Biochemist: The target is a 3-hydroxybutyryl-CoA dehydratase from Bacteroidota. Its site is a stretch of strands bordered by loops and helices, and the binder is a nanobody.

Target sequence: MEFINLKTPLNTNDFEVGQKFLFGPISLSEQEIIEFAKINDPLPFHIDTNVAQKSVFKSLVASGSQLFTVFYKNQVIPIIGHTIIAGLEINNWKFLLPVFPNQPYIPSLTITYIKFNTIKKHAAVKWFYEFKSAKYELVQSLEITSLHKIS

Starting nanobody: QVQLVESGGGLAQAGGSLRLSCAASGRTFSNLNMAWFRQPPGKEREFVAAGFNPDNFTYYADSVKGRFTISRDNAKNTVYLQMNSLKPEDTAVYYCAAFRGFISENSGGVDYWGQGTQVTVSS

Predicted structure:
């Protein structure tokens, strides 16, 4: 396989507090937004473009969780998923600006806390997620703590 | 396999400009994202700039934002670092890097490194 997914896997022993990971932008189509919302969050302003245009958003907007869910599935799991034992908690999910169709949103991921347990061979790691607009304004943030195996 | 060769380093005066080039060989340049790192004398290698293909989104370290510009020319398989308003603190060996998917500011995620080019800025 040529270049897609030719990536050295990240190793839990190499994680450092303050380490920041930069990613390319993510965009959601209108169809992706509507289909996700019909299953997961069927509010009218996520599904019906006419209703959404009359809402405070003046446009179709993505469900709050969709941007993270797409990023986690497509970008995060392939890099660190093999180390994950369990999710422990999600904290401080902030929805600061709307997510509009066909606009780029720029994710970054920072390690803010690690507690290693060398006897049990795992680490609790807190991951800080940020999503910014093309103008680099903060759109969403959240913290996820997960348990990672060592080796 | 990708090889990266930097050029354009040298001596510059404070306030001056320099343009670094990084020529990539290999058949897959257009699918790679590119970054610049630097190693100042006696210090660890540090992040300078990254550019994501194909959207041309860029990231800059705070210390160079507004002064440096990363760009690329896919027809020439070359990435550039335009360095303006140079300071003595910009003195370092500059490394070109290629990566896929993500990059870490501490060089995690780099798939290919160049061998480096020296930039020296005098007052």
């Amino acid at each position: 396989m040529e270049f897609i997914n030719l990536k050295t896997p990240l190793n839990t022993n190499d994680f450092e507090v303050g380490q920041k990971f930069l990613f390319g932008p993510i965009s959601l189509s209108e169809q992706e937004i509507i289909e996700f919302a019909k299953i997961n969050d069927p509010l009218p302003f996520h599904i019906d473009t006419n209703v959404a245009q009359k809402s405070v958003f003046k446009s179709l907007v993505a469900s709050g969780s969709q941007l993270f869910t797409v990023f986690y599935k497509n970008q995060v799991i392939p890099i660190i998923g093999h180390t994950i034992i369990a999710g422990l908690e999600i904290n401080n999910w902030k929805f600061l600006l709307p997510v509009f169709p066909n606009q780029p949103y720029i994710p970054s991921l920072t390690i803010t806390y690690i507690k290693f347990n060398t006897i049990k061979k795992h680490a609790a790691v807190k991951w800080f997620y940020e999503f910014k607009s093309a103008k680099y304004e903060l759109v969403q943030s959240l913290e996820i703590t997960s348990l990672h195996k060592i080796s | 396999q990708v090889q990266l060769v930097e050029s354009g380093g040298g001596l510059a005066q404070a306030g001056g400009s320099l343009r670094l080039s990084c020529a990539a060989s290999g058949r897959t340049f257009s699918n790679l994202n590119m970054a610049w790192f630097r190693q100042p004398p006696g210090k660890e290698r540090e992040f300078v700039a990254a550019g994501f293909n194909p959207d041309n989104f860029t990231y800059y370290a705070d210390s160079v934002k507004g002064r440096f510009t990363i760009s690329r020319d896919n027809a020439k398989n070359t990435v550039y670092l335009q360095m303006n308003s140079l300071k003595p603190e910009d003195t370092a060996v500059y490394y070109c890097a290629a990566f896929r998917g993500f990059i870490s500011e501490n060089s995690g995620g780099v798939d290919y490194w160049g061998q480096g080019t020296q930039v020296t800025v005098s007052s």

Structural biologist: All the structures and outcomes here are computed, not measured. Numbering runs sequentially along each chain, without an antibody scheme. The nanobody's CDR3 pairs backbone to backbone with the target strand at Lys20 and Leu22, while CDR2 covers target Leu22 to Pro25 and nearby Ile106.

Biochemist: What do E105D and N106S do in CDR3?

Structural biologist: Predicted affinity falls. Originally, Glu105 hydrogen-bonds through its backbone to target Lys20, and Asn106 grazes target Glu16 and Gln19. Both side chains get shorter, but the mutant has no reliable pose to show which matters.

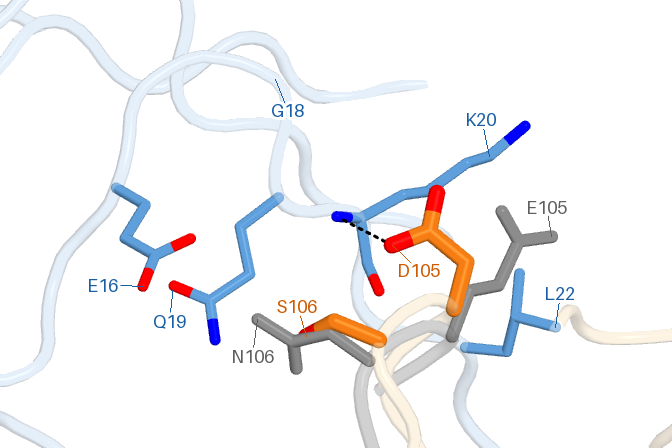
E105D and N106S near target Glu16, Gln19 and Lys20, with old side chains gray, new ones orange and target residues blue. Here and below, any dashes link polar atoms that lie close in one sampled model; the text counts only contacts that most of the models share.

Biochemist: And E105T alone?

Structural biologist: Predicted affinity rises sharply, making this the best design so far. Thr105 keeps the backbone pairing with target Lys20, adds another hydrogen bond to that backbone and packs against the residue. Binder Phe57 also gains contact with target Tyr136, and binder Ser104 bonds to target Gln19. Threonine's branched side chain favors strands, which may steady the pairing.

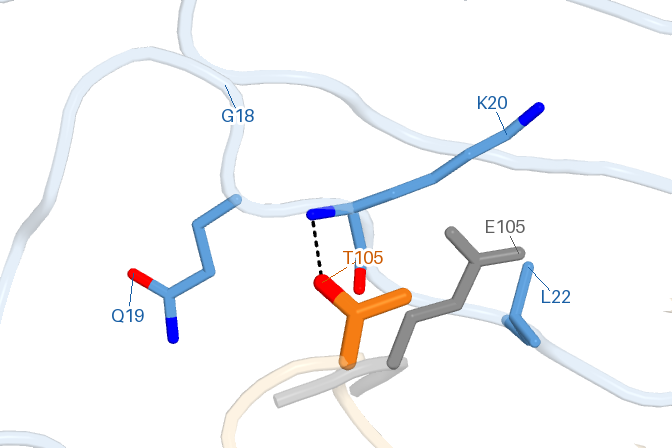
E105T beside target Gln19, Lys20 and Leu22.

Biochemist: With Thr105 carried forward, what about F102R in CDR3?

Structural biologist: It is strongly disfavored by the calculation. Phe102 sits among target Leu10, Phe21, Phe23 and Ile79, and the mutant cannot be placed with confidence. That hydrophobic pocket probably offers little to compensate for burying a charge.

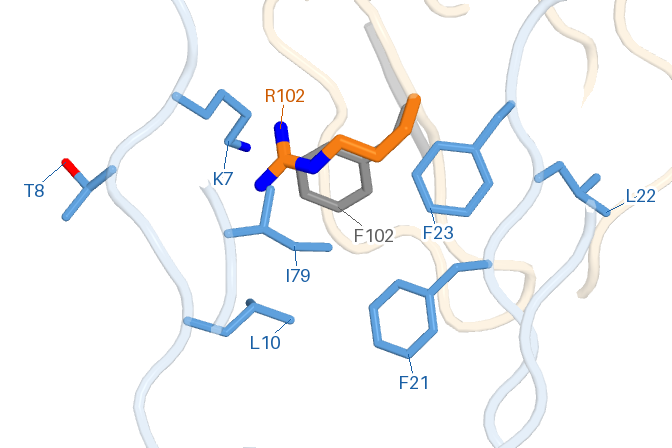
F102R among target Leu10, Phe21, Phe23 and Ile79.

Biochemist: How does Y59Q fare in CDR2?

Structural biologist: It is expected to be a much weaker binder. Tyr59 lies against target Leu22 and Ile106 and hydrogen-bonds to the target backbone at Phe23 and Pro107. Glutamine retains only the Leu22 contact, and binder Phe57 loses target Tyr136. A polar group apparently needs the ring's reach to make those bonds.

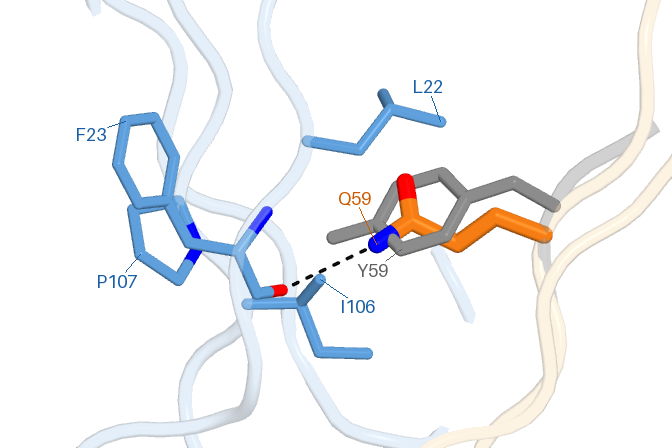
Y59Q with target Leu22, Phe23, Ile106 and Pro107.

Biochemist: What about F57L in the same loop?

Structural biologist: Predicted affinity is about the same, so Phe57 stays. Its ring spans target Pro25, Pro104, Ile106, Ala134 and Tyr136. Leucine keeps Ile106 and Tyr136 and picks up target Gly24, suggesting that a smaller hydrophobic group is enough.

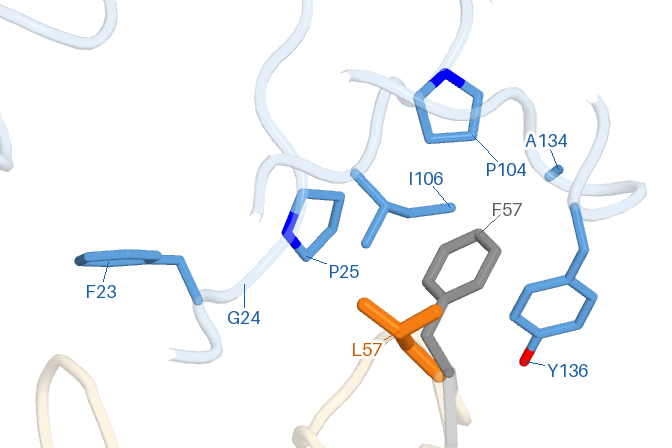
F57L near target Gly24, Pro25, Ile106 and Tyr136.

Biochemist: And Y59M?

Structural biologist: That mutant is far inferior by the score. Methionine touches target Leu22 but gives up Ile106 and the tyrosine's hydrogen bonds. Binder Phe52 and Phe57 also lose some packing, and new CDR3 contacts do not make up the difference. Hydrophobicity alone seems insufficient here.

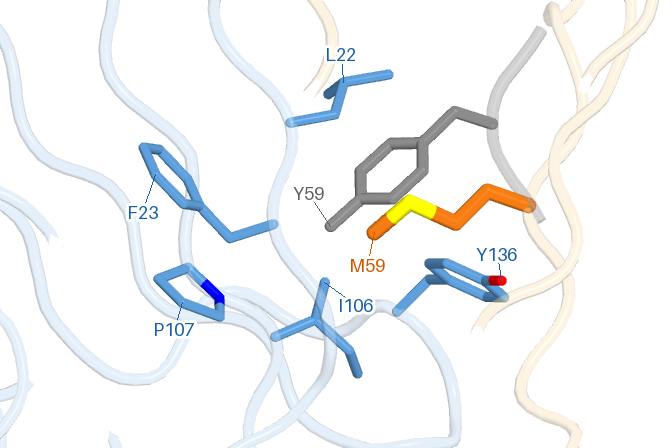
Y59M beside target Leu22, Phe23, Ile106 and Pro107.

Biochemist: What happens with F52Y in CDR2 plus T105W?

Structural biologist: Predicted affinity is much lower, and no dependable pose emerges. Phe52 rests on target Leu22, Phe23 and Gly24, while Thr105 pairs with target Lys20. The added hydroxyl or the bulky indole could disturb the fit along this strand, but their effects cannot be separated.

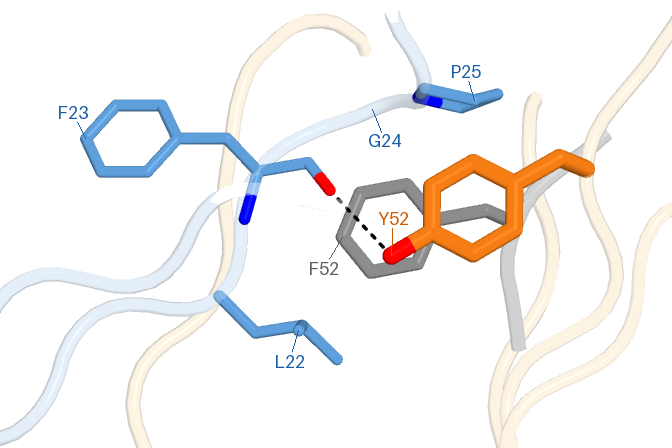
F52Y against target Leu22, Phe23 and Gly24.

Biochemist: How about F57W?

Structural biologist: It is roughly level by the score and is not kept. Tryptophan covers the same target residues as phenylalanine. Binder Ser104 gains packing on target Gln19, while binder Tyr59 loses its bond to target Pro107. There seems to be room for a larger ring, but no reward.

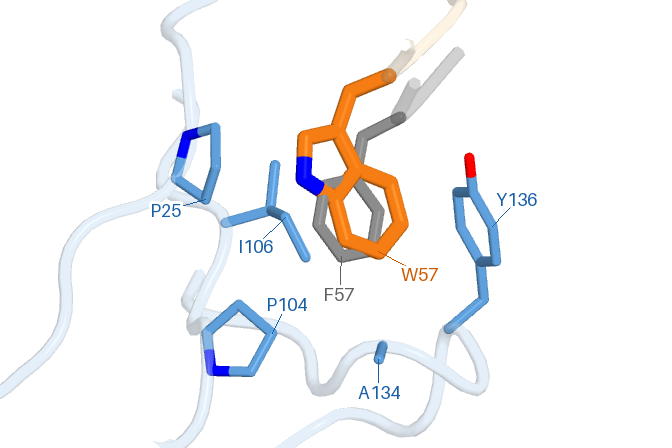
F57W with target Pro25, Pro104, Ile106 and Tyr136.

Biochemist: What do T58E in CDR2 and I103P in CDR3 give?

Structural biologist: A large fall in predicted affinity. Thr58 bonds through its backbone to target Tyr136, and Ile103 both packs and pairs backbones with target Leu22. The mutant's placement is uncertain. Proline lacks an amide hydrogen and could break the strand pairing, though the new glutamate may contribute.

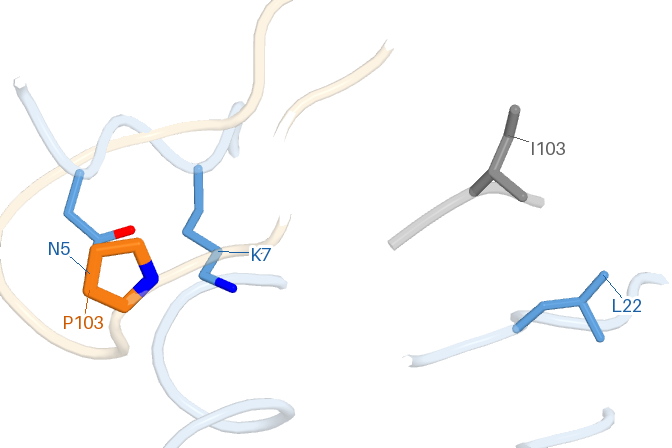
I103P, overlaid on the earlier design's pose, near target Asn5, Lys7 and Leu22.

Biochemist: And T58I, G101W and T105A together?

Structural biologist: The calculation heavily disfavors them and settles on no clear pose. Gly101 in CDR3 lightly brushes target Lys7 and Leu22 to Gly24, so tryptophan may not fit. Alanine removes threonine's hydroxyl beside target Lys20, and the fate of Thr58's backbone bond is unknown. No single mutation can be blamed.

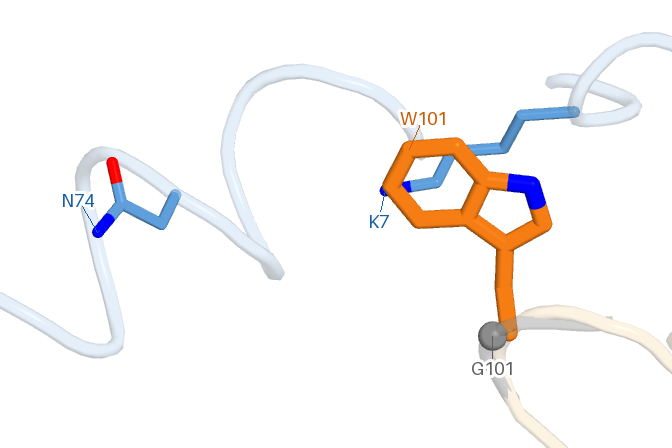
G101W with target Lys7 and Asn74.

Biochemist: What about D55G and F57Y in CDR2, with G108L in CDR3?

Structural biologist: This mutant is superior by the score and becomes the best design so far. Gly108 has no lasting contact, whereas leucine reaches target Leu10, Asp14 and Phe21. Gly55 gives up the aspartate's contact with target Pro25, and Tyr57 keeps the ring's partners except target Tyr136. Binder Asn106 shifts its hydrogen bond from target Gln19 to Glu16. The new leucine packing is a plausible cause, but it is not isolated here.

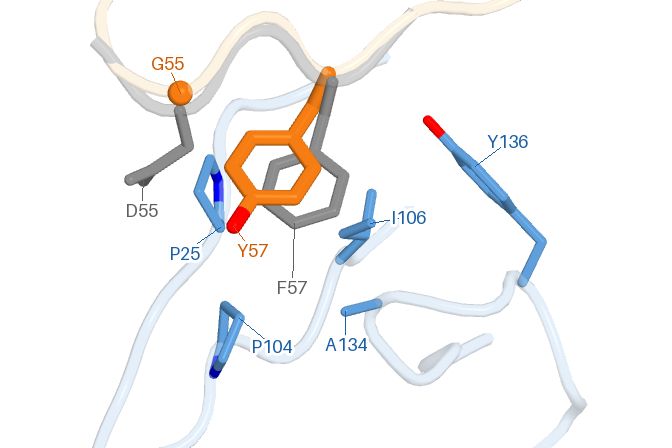
F57Y and D55G near target Pro25, Pro104, Ile106 and Ala134.

Biochemist: Keeping those three, what does F102I do?

Structural biologist: Predicted affinity is lower. Isoleucine still meets target Phe21, Phe23 and Ile79, but trades Leu10 for Leu6. Binder Leu108 also loses target Asp14 and Phe21, so the two side chains may influence each other's fit.

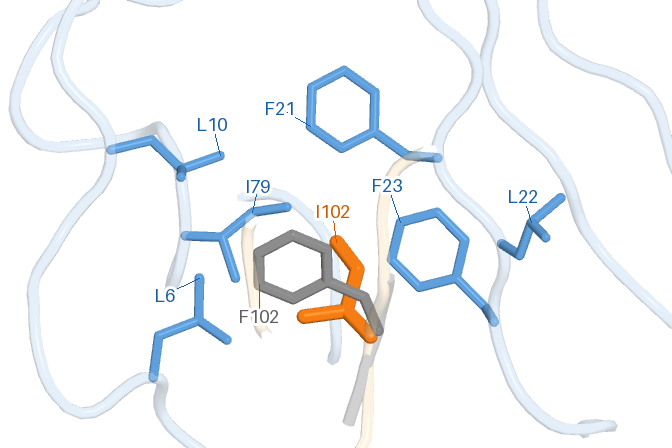
F102I among target Leu6, Leu10, Phe21, Phe23 and Ile79.

Biochemist: How do Y57M, I103R and S104G fare?

Structural biologist: The mutant is expected to be a far weaker binder, with no trustworthy pose. It removes the ring over target Pro25 and Ile106, puts a charge where Ile103 meets target Leu22, and deletes the serine hydroxyl by target Gln19. Any of these could contribute.

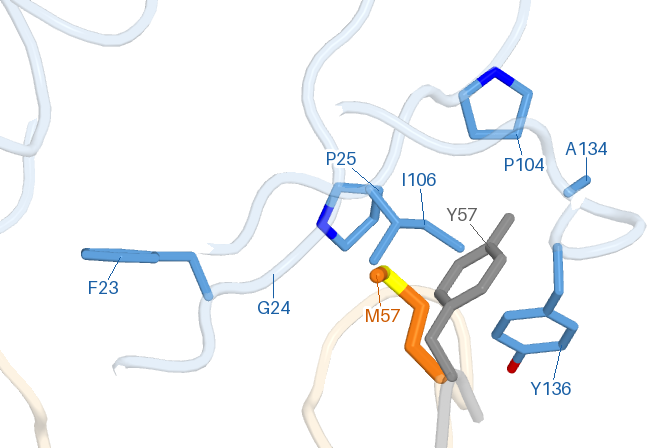
Y57M, overlaid on the earlier design's pose, near target Pro25, Pro104 and Ile106.

Biochemist: And L108P?

Structural biologist: Predicted affinity falls steeply. Proline maintains none of leucine's contacts with target Leu10, Asp14 and Phe21, and binder Ser104 loses its packing against target Gln19. This supports a role for leucine's reach, although proline may also distort the loop.

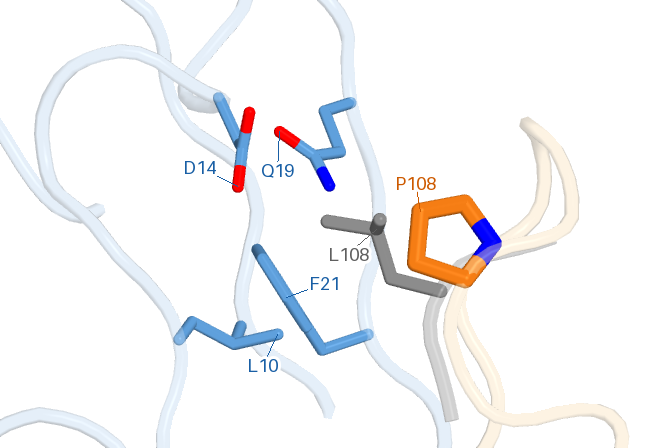
L108P beside target Leu10, Asp14, Gln19 and Phe21.

Biochemist: What does F102V give?

Structural biologist: Predicted affinity is essentially unchanged, and Phe102 stays. Valine keeps target Phe21, Phe23 and Ile79, loses Leu10 and gains Ile4 and Leu6, so the pocket seems not to require a ring. Unlike isoleucine, it leaves binder Leu108's contacts intact, which may explain the difference.

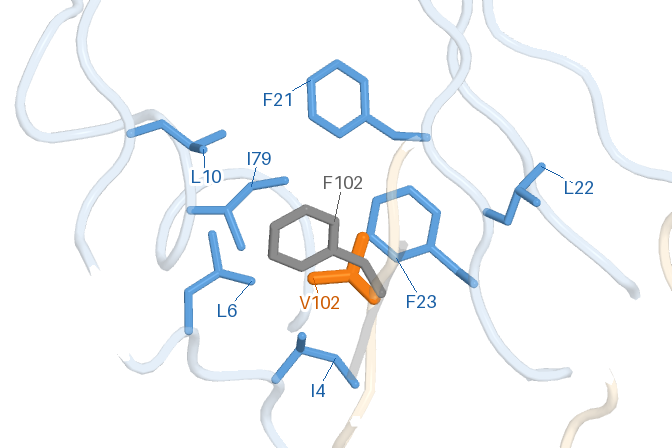
F102V among target Ile4, Leu6, Phe21, Phe23 and Ile79.

Biochemist: What about I103V with N106R?

Structural biologist: The pair is favored by the calculation, giving a new best design so far. Val103 preserves isoleucine's packing and backbone bond with target Leu22. Arg106 still lies against target Gln19, and replaces asparagine's hydrogen bond to target Glu16 with a salt bridge and packing. Charge pairing is the likelier explanation, though neither mutation appears alone.

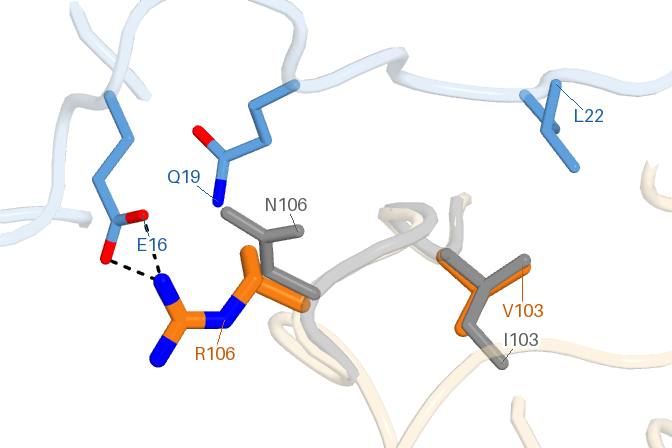
I103V and N106R with target Glu16, Gln19 and Leu22.

Biochemist: On that design, how do R100K and F102L do in CDR3?

Structural biologist: They are far inferior by the score. Arg100 only skims target Lys7, and lysine similarly skims target Ile4. Leu102 remains in the pocket, exchanging target Leu10 for Leu6. Valine makes a similar exchange without penalty, so the contacts do not explain this drop.

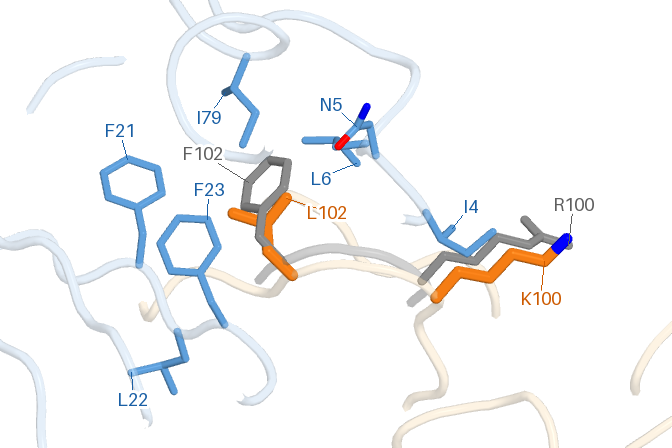
F102L and R100K near target Ile4, Leu6, Phe21 and Phe23.

Biochemist: And A50R in CDR2, with F102L and L108Y?

Structural biologist: Predicted affinity is far lower, and the pose is unresolved. Ala50 sits just within reach of target Leu22, where arginine may crowd the interface. The other mutations alter both side chains that share target Leu10 and Phe21, so the cause remains open.

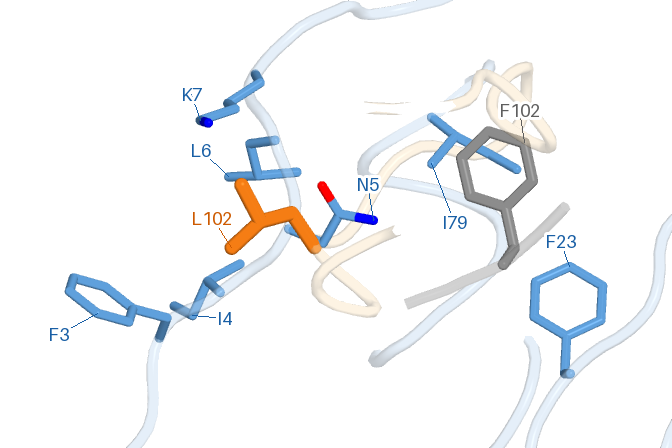
F102L, overlaid on the earlier design's pose, near target Leu6, Phe23 and Ile79.

Biochemist: Which design is best overall?

Structural biologist: The one carrying D55G, F57Y, I103V, E105T, N106R and G108L. Its predicted affinity is far higher than the starting nanobody's, and its interface is modelled with confidence.

Final sequence: QVQLVESGGGLAQAGGSLRLSCAASGRTFSNLNMAWFRQPPGKEREFVAAGFNPGNYTYYADSVKGRFTISRDNAKNTVYLQMNSLKPEDTAVYYCAAFRGFVSTRSLGVDYWGQGTQVTVSS

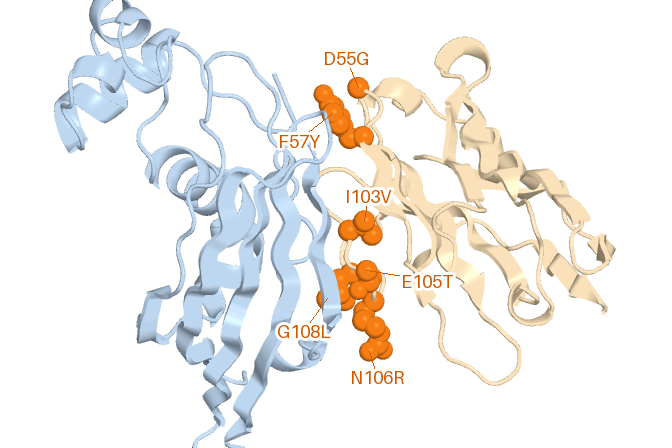
The whole final complex, with the target pale blue, the binder pale orange and side chains that differ from the start as orange spheres.

Biochemist: So what does this target want from a binder?

Structural biologist: The predictions favor a CDR3 that pairs with the target strand at Lys20 and Leu22, with valine or isoleucine at binder position 103 and threonine at 105. They favor hydrophobic cover around target Phe21, from phenylalanine or valine at binder 102 and leucine at 108. At the polar edge, binder Ser104 meets target Gln19, and binder Arg106 appears to suit target Glu16.

In CDR2, they favor Tyr59 for both packing and hydrogen bonds, while Phe52 joins framework Phe47 against target Leu22. Binder position 57 is more forgiving, accepting leucine or an aromatic ring.

The calculation disfavors arginine or isoleucine at binder 102, glutamine or methionine at 59, and proline at 108. Combined mutations also suggest, less firmly, avoiding proline or charge at 103 and bulky side chains at 50, 101 and 105.